Minibinder against the flagellar rod protein FlgB, one mutation set at a time

The target is the flagellar basal body rod protein FlgB from an Acidobacteriota bacterium, possibly a single domain of it.

Target sequence: MGEISDTALISALRRGMTVAVAKQVASAGNLANVDTPGFKAKQVTFDDTLGSQLEGLRTTHPQHLQAGAGGATVRESDAPARRDGNNVQLDHELLSMSRAAGDFAAAQTALAAKFRLVRYAINEGR

Starting binder, 67 residues: MSEEEIDRAIKELAEERDHQKKFAKIIAEIGKIRDPEERKKFIKERIEKVLEEQKKILEKLIEYLEE

The two are predicted to dock like this:
Amino acid sequence: MGEISDTALISALRRGMTVAVAKQVASAGNLANVDTPGFKAKQVTFDDTLGSQLEGLRTTHPQHLQAGAGGATVRESDAPARRDGNNVQLDHELLSMSRAAGDFAAAQTALAAKFRLVRYAINEGR
Amino acid sequence: MSEEEIDRAIKELAEERDHQKKFAKIIAEIGKIRDPEERKKFIKERIEKVLEEQKKILEKLIEYLEE
Repeated sequence: MGEISDTALISALRRGMTVAVAKQVASAGNLANVDTPGFKAKQVTFDDTLGSQLEGLRTTHPQHLQAGAGGATVRESDAPARRDGNNVQLDHELLSMSRAAGDFAAAQTALAAKFRLVRYAINEGR
Repeated sequence: MSEEEIDRAIKELAEERDHQKKFAKIIAEIGKIRDPEERKKFIKERIEKVLEEQKKILEKLIEYLEE
């Protein structure tokens, strides 16, 4: 249980909450513009794979490999656009928001539990 | 982090208990709204409120953790 420092774990959980909020904000903006002509949906992706399996380290053919470290990126969606140029997909955005809300809640719960453990350790370690 | 900062962080995090449930209800209601203007107004009034609460939690956590 002490394999990761308290500081590193707390920072990772806070970062997860930050990414989850960014995803929810993007989906909320997309949903608000579901009927805006020409609007392109924004997507926030979080790549937490370890070094992207080292594949990002050898980038000699862009179509096969992408240089990638962890972290969040924001880009326009490639989804097919409707007649008015808008490519927001309502059901997709609702699902994405629901998932991001769960991610936020899970990280918040874990962070609260971690702070409680730290608080107890301080009390007992006098 | 000081004991005071830890106690404040715990307090701030405890207020979130229902955000996931609130979003699930809001998302279900958005799916039922057919009128584009009603949907946009509902999103602005309900989703943005919950997001602002989450942002305030994060802002306070960042303030506590940056020290």

Everything below is computed, not measured: the structures are predictions, and the verdicts on binding come from judging the interfaces in them.

1. The first round puts three phenylalanines into the starting design: D7→F in helix 1, plus Q54→F and L65→F in helix 2. Predicted binding is reduced, so the starting design remains the working design. D7 had packed against the target's R119 and formed a salt bridge with it; F7 only grazes that arginine. F54 loses the H-bond Q54 made to the target's Q24, though it still packs there. F65 gives up the target's I10 but reaches L111, and its backbone H-bonds to R14. The likeliest cost is the lost negative charge facing R119, but the whole pose moves, so no single mutation can be blamed.

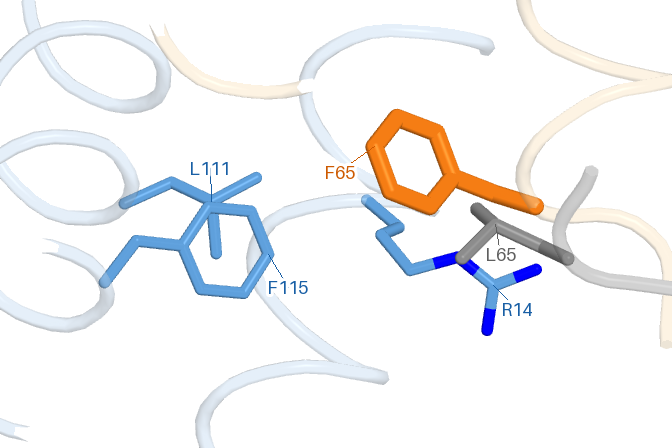
Close-up of L65→F with the old binder laid onto the new pose: old side chain gray, new one orange, target residues R14, L111 and F115 blue. Here and below, any dashes link polar atoms that lie close in one sampled model; the discussion ignores those that don't recur across predictions.

2. Round 2 changes two neighbors in helix 1, F23→N and A24→F. Predicted binding is improved, and both mutations carry forward into the working design. F23 had packed on the target's Q24, M97 and A101, while A24 touched nothing lastingly. Now N23 has no lasting contact and F24 packs on A101 and G102. In effect the aromatic ring moves one position along the helix, which probably keeps a large nonpolar group against this patch and leaves the polar asparagine off it. Binder E3 also gains a salt bridge with the target's R126.

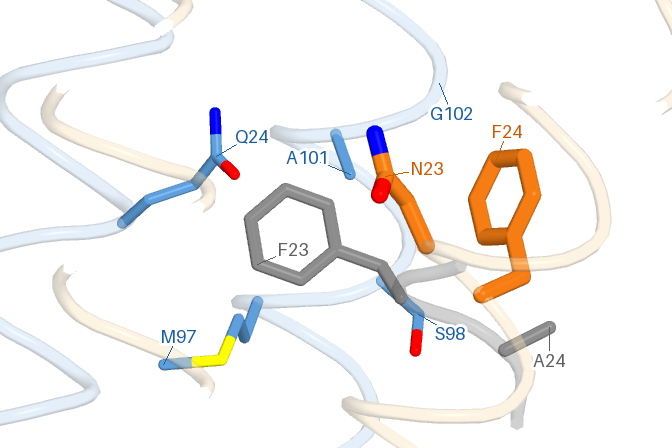
Close-up of F23→N and A24→F, with target residues Q24, M97, S98, A101 and G102.

3. Next come M1→P at the binder's start, R17→E in helix 1 and I43→T in helix 2. Predicted binding is strongly reduced, and the working design stays as it was. Beforehand, M1 packs on the target's F115, I43 sits against A28, L31 and A32, and R17 has no lasting contact. The model offers no trustworthy placement for the variant, so its contacts can't be compared. Threonine is more polar than isoleucine, which may suit that nonpolar patch less well, but the three changes can't be separated.

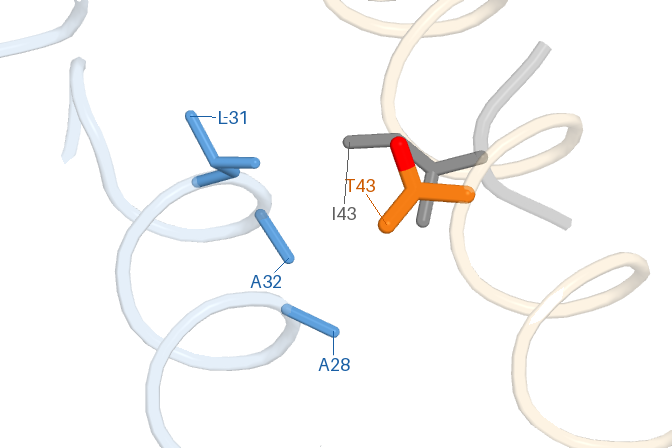
Close-up of I43→T, with target residues A28, L31 and A32.

4. Round 4 tries E12→V in helix 1 with K40→R in helix 2. The result is reduced predicted binding, and neither mutation is kept. E12 only brushed the target's Q108, and V12 loses even that. K40 packed on A32; R40 does the same, and its side chain adds an H-bond to A32's backbone. Binder Q20 also picks up F104. On contacts alone this looks like a small gain, so they don't explain the outcome. An extra H-bond is no guarantee of a better interface.

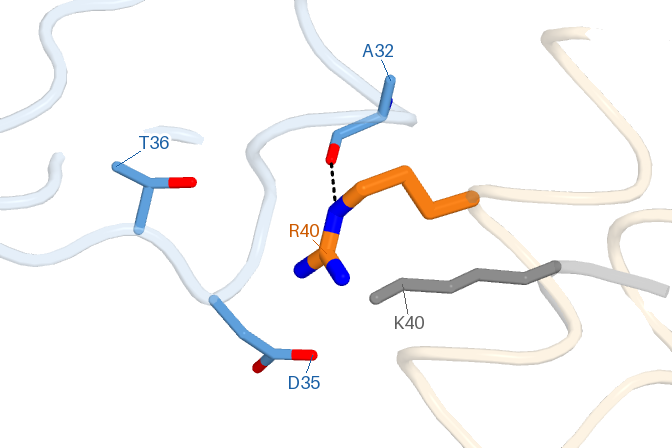
Close-up of K40→R, with target residues A32, D35 and T36.

5. M1→P returns, this time paired with L51→I in helix 2. Predicted binding is reduced again, and the working design is unchanged. I51 packs on the target's Q24 and V25 just as L51 did. The differences lie at the other end: P1 no longer reaches F115, and binder E3 loses both its packing and its salt bridge with R119. Proline is smaller than methionine and probably covers F115 less well, though the pairing leaves some doubt.

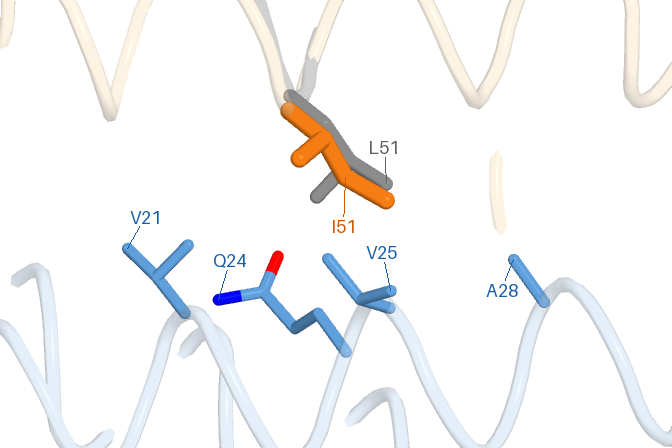
Close-up of L51→I, with target residues V21, Q24, V25 and A28.

6. This round combines I6→V in helix 1 with I43→T and Y64→L in helix 2. The modelled interface deteriorates sharply, and all three are dropped. V6 still packs on the target's R119 and adds F115. T43 merely skims A28, L31 and A32, where I43 packed firmly. Position 64 has no lasting contact either way. Meanwhile binder E3 loses its packing and salt bridge with R119, and D7 loses its packing there. Threonine's smaller nonpolar surface is one plausible cause among several.

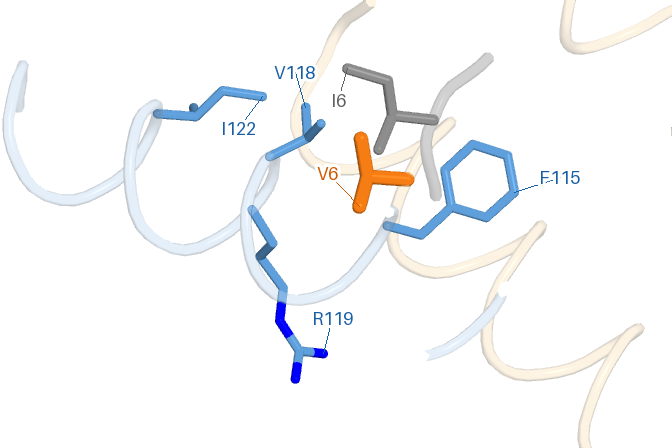
Close-up of I6→V, with target residues F115, V118, R119 and I122.

7. Two charged side chains go into helix 1: D7→E and A9→R. Predicted binding is reduced, so the working design stands. Both new residues keep their partners, E7 with packing and a salt bridge to the target's R119, R9 with packing on F115. The losses come from their neighbors, as M1 leaves F115 and binder E3 gives up its packing and salt bridge with R119. Losing E3's ionic contact probably hurts, but which mutation disturbs it is unclear.

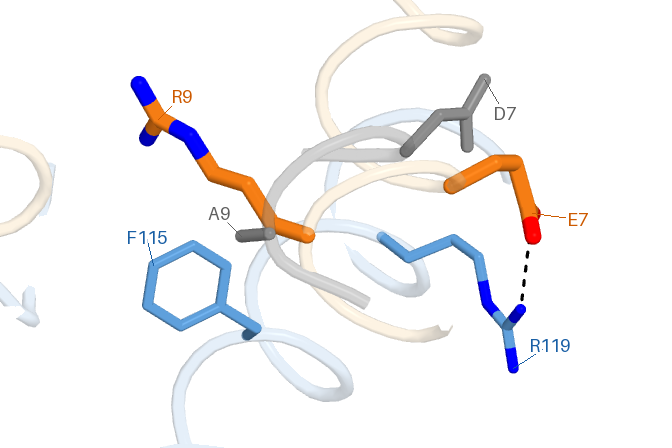
Close-up of D7→E and A9→R with the old binder laid onto the new pose, and target residues F115 and R119.

8. Here the changes are A9→V and E12→T in helix 1, and L65→Y in helix 2. Predicted binding is essentially unchanged, and the working design is kept as is. V9 packs on the target's F115 as A9 did, T12 still only brushes Q108, and Y65 holds the same I10 and R14 that L65 held. Tyrosine is large and partly nonpolar, which may be why it can stand in for leucine here.

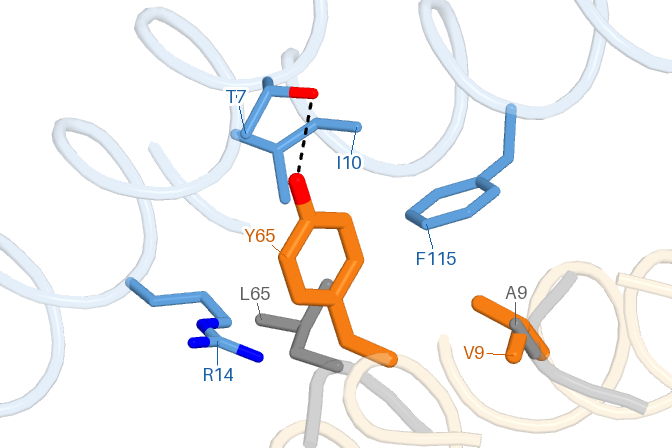
Close-up of L65→Y and A9→V, with target residues T7, I10, R14 and F115.

9. A9→R and L51→I, each seen before in other company, now appear together. The pair leaves predicted binding reduced, and neither is adopted. I51 again matches L51 against the target's Q24 and V25. This time R9 finds no lasting partner, whereas A9 packed on F115. M1 also leaves F115, binder E3 loses I122, and L58 loses V21. The thinner cover over F115 is a reasonable suspect.

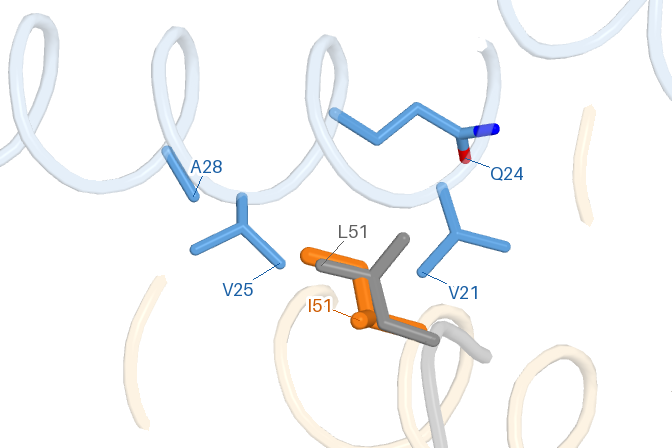
Close-up of L51→I, with target residues V21, Q24, V25 and A28.

10. Now A9→R is joined by E3→L, also in helix 1. Predicted binding is improved, and both mutations enter the working design. E3 had packed on the target's R119 and I122 and formed salt bridges with R119 and R126. L3 keeps the packing and loses the salt bridges. R9 packs on F115, and binder R17 gains an H-bond to T109. On the debit side, L13's backbone loses its H-bond to Q108. Leucine's nonpolar side chain probably suits I122 well enough to offset the lost charge, but credit belongs to the pair.

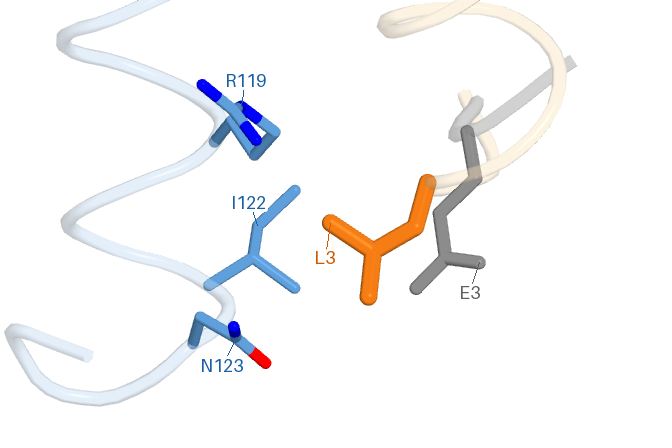
Close-up of E3→L with the old binder laid onto the new pose, and target residues R119, I122 and N123.

11. Three basic residues are replaced: R17→Y in helix 1, R39→N and K40→M in helix 2. Predicted binding is strongly reduced, and the working design is untouched. In that design, R17 packs on the target's A105 and H-bonds to T109, R39 forms a salt bridge with D35, and K40 just grazes A32. The variant's pose is too uncertain to read contacts from. Neutral asparagine can't form a salt bridge with D35, which may be part of the loss.

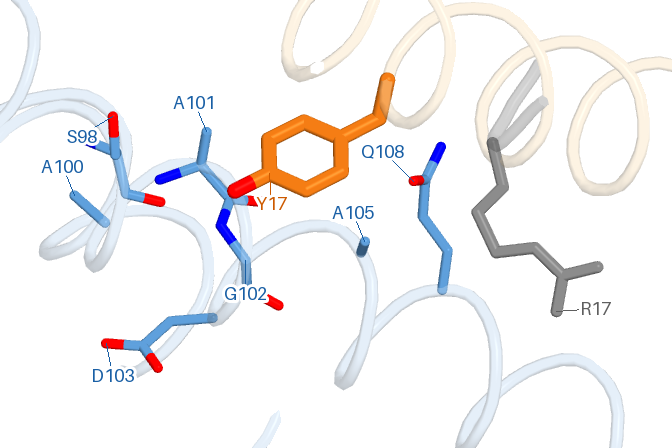
Close-up of R17→Y with the variant laid onto the earlier design's pose, and target residues S98, A100, A101, G102, D103, A105 and Q108.

12. D7→E comes back alongside P36→K, at the start of helix 2. Predicted binding is reduced, and both are set aside. E7 keeps the salt bridge with the target's R119. P36 had packed on D35, but K36 makes no lasting contact, even though its positive charge could in principle attract that acid. Binder I47 also loses M97, while Q20 gains F104. The missing proline contact is the likelier cost, since the acid at position 7 keeps its partner.

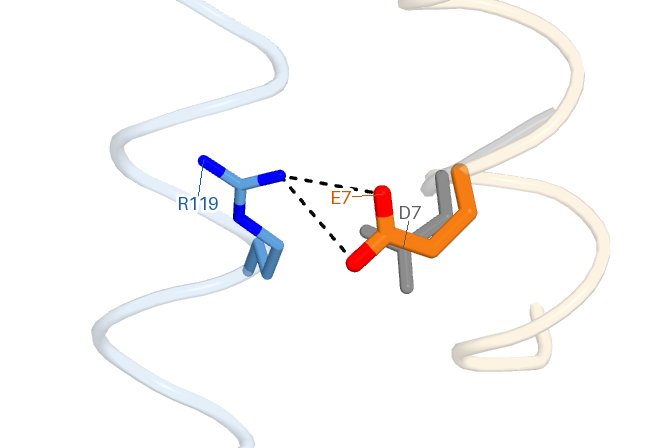
Close-up of D7→E, with target residue R119.

13. Round 13 pairs R17→W in helix 1 with L61→S in helix 2. The modelled interface deteriorates sharply, and nothing carries forward. W17 still packs on the target's A105 but drops the H-bond to T109. L61 had packed on M17, F104 and L111; S61 only grazes M17. Binder L58 leaves F104 too, although Q20 gains it. Small, polar serine probably can't replace leucine in such nonpolar surroundings, and the share due to tryptophan is unknown.

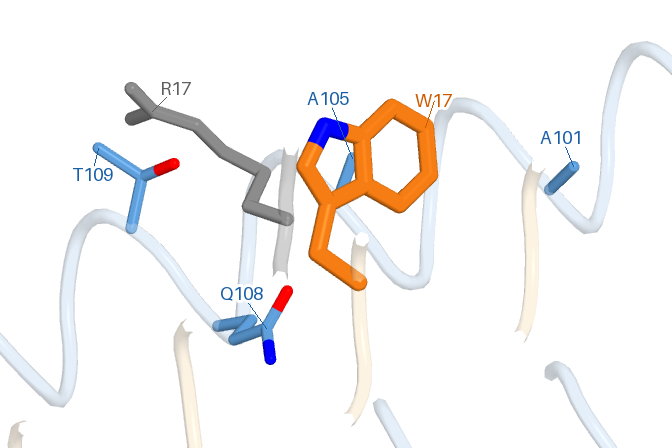
Close-up of R17→W, with target residues A101, A105, Q108 and T109.

14. I6→V and R17→E in helix 1 are combined with I57→H in helix 2. Predicted binding is strongly reduced, so the working design holds. V6 packs on the target's F115 and R119 exactly as I6 did. E17 gives up A105 and the H-bond to T109, and only skims Q108. H57 loses the packing I57 had on F104. Swapping a nonpolar side chain for a more polar one beside F104 probably contributes, as may the changes at position 17.

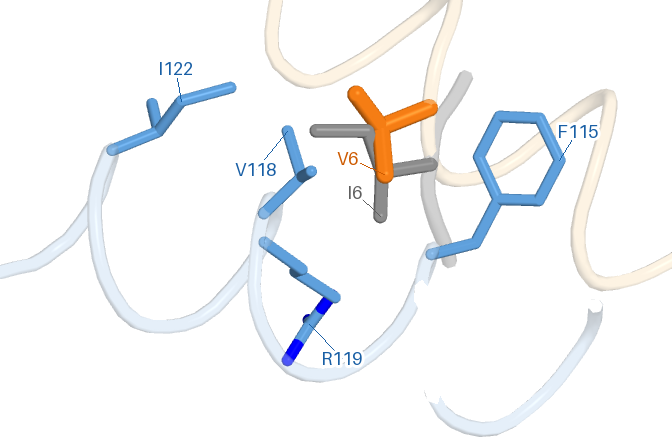
Close-up of I6→V, with target residues F115, V118, R119 and I122.

15. Two helix 1 residues are trimmed, I10→V and L13→V. For so modest a change in chemistry the effect is severe: predicted binding is strongly reduced, and both are rejected. I10 had packed on the target's F115 and R116, which V10 barely meets. V13 keeps Q108, L111 and A112 but loses F115. Both valines are smaller than the residues they replace, so F115 is probably left poorly covered.

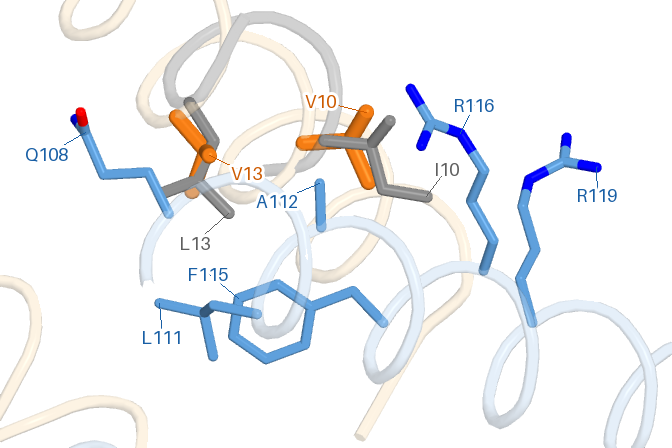
Close-up of L13→V and I10→V, with target residues Q108, L111, A112, F115, R116 and R119.

16. This round brings together D7→E in helix 1 with I43→T and L51→I in helix 2. Predicted binding is improved, and all three join the working design. E7 keeps the salt bridge with the target's R119 and now packs on it. T43 keeps A32 but loses L31, while I51 holds Q24 and V25 and adds A28. Elsewhere, Q20 packs on F104 and H-bonds to Q108. Each mutation had appeared in a losing set, so their effect seems to depend on the company they keep. The new contacts from Q20 and I51 may outweigh what T43 gives up.

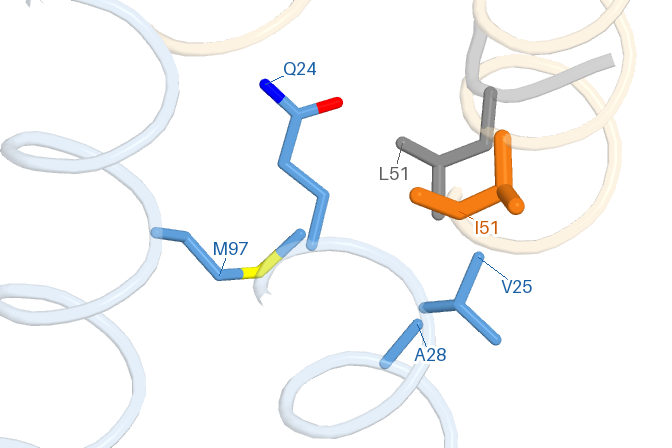
Close-up of L51→I, with target residues Q24, V25, A28 and M97.

17. All three mutations here are in helix 1: R17→E, A28→D and I30→V. Predicted binding is strongly reduced, and the working design stays put. E17 only grazes the target's Q108 and T109, losing A105 and the H-bond to T109. Binder A28 had brushed L94, and D28 doesn't reach it. V30 moves from L94 to L31. An acid near L94 is a poor match in polarity, which may add to the loss at position 17.

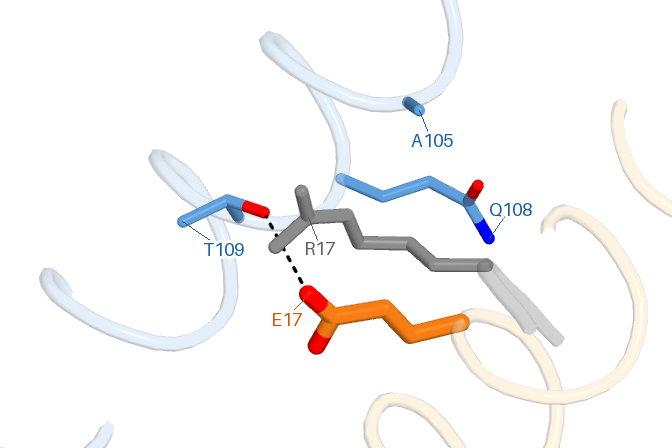
Close-up of R17→E, with target residues A105, Q108 and T109.

18. R9→L, L13→V and I30→Q all fall in helix 1. The modelled interface deteriorates sharply, and none is kept. L9 trades the target's F115 for R14. V13 shifts to M17, F104 and Q108, losing L111, A112 and F115. Q30 leaves L94, packs on L31, and H-bonds through its side chain to L31's backbone. The pose moves as a whole, and R17 loses its H-bond to T109. The smaller valine may again anchor helix 1 less well, but the shift blurs any assignment.

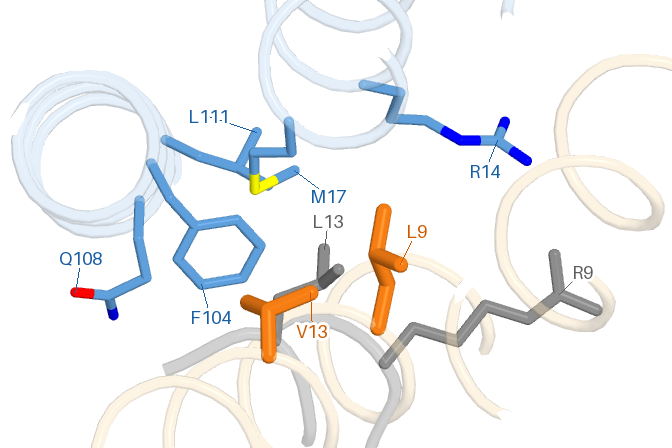
Close-up of L13→V and R9→L with the old binder laid onto the new pose, and target residues R14, M17, F104, Q108 and L111.

19. Round 19 tests A28→F in helix 1 with I51→Y and E66→Q in helix 2. Predicted binding is strongly reduced, and the working design is retained. None of the three new residues has a lasting contact. I51 had packed on the target's Q24, V25 and A28, and E66 had formed a salt bridge with R14, which neutral glutamine can't do. The pose shifts, and the H-bonds from binder R17 to T109 and Q20 to Q108 disappear. The two added rings may be too bulky for the old arrangement.

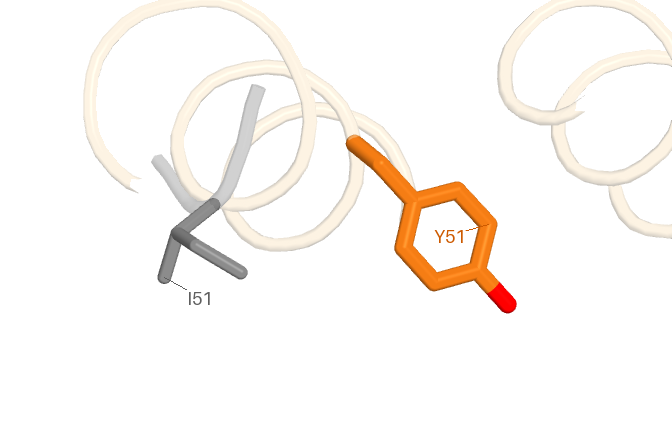
Close-up of I51→Y with the old binder laid onto the new pose; no target residue is close enough to be drawn.

The best design overall is therefore the one from round 16, carrying E3→L, D7→E, A9→R, F23→N, A24→F, I43→T and L51→I. Its predicted binding is strongly improved over the start, and the model places its interface with confidence.

Final binder: MSLEEIERRIKELAEERDHQKKNFKIIAEIGKIRDPEERKKFTKERIEKVIEEQKKILEKLIEYLEE

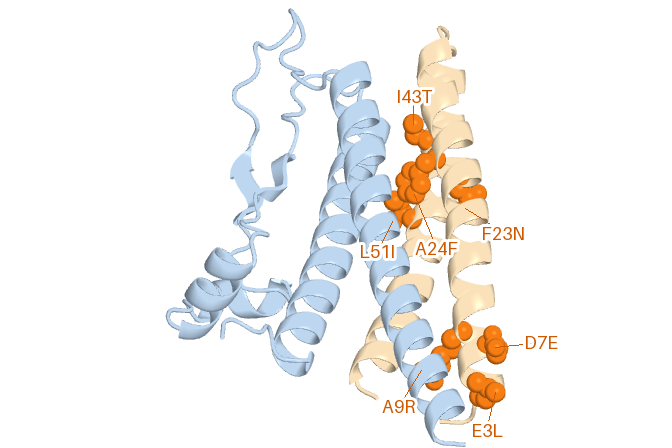
The whole final complex, target pale blue and binder pale orange, with the side chains that differ from the start as orange spheres.

What does this target want from a binder? The predictions favor a well-filled nonpolar core. In helix 1, I10 and L13 cover the target's F115, and trimming both to valine is costly. In helix 2, L58 and L61 pack around M17 and F104, with I57 also on F104; the sets containing serine at 61 or histidine at 57 do badly. Position 65 accepts leucine or tyrosine. Position 51 suits isoleucine in the final setting, and the one set with tyrosine there fails. An aromatic at 24, with asparagine at 23, is favored as a pair.

Around that core, charge should match. An acid at position 7 faces the target's R119, with glutamate in the final design, and E66 pairs with R14. R39 pairs with D35, beside P36. Keep arginine at 17, since every set replacing it does badly, though always alongside other changes. Leucine at 3 and arginine at 9 are favored together, while arginine at 9 without that leucine sits in losing sets.

Avoid shrinking the side chains that cover F115, putting polar groups into the core, or adding bulk at 28 and 51. Treat I43→T as dependent on context, because it appears in both losing and winning sets.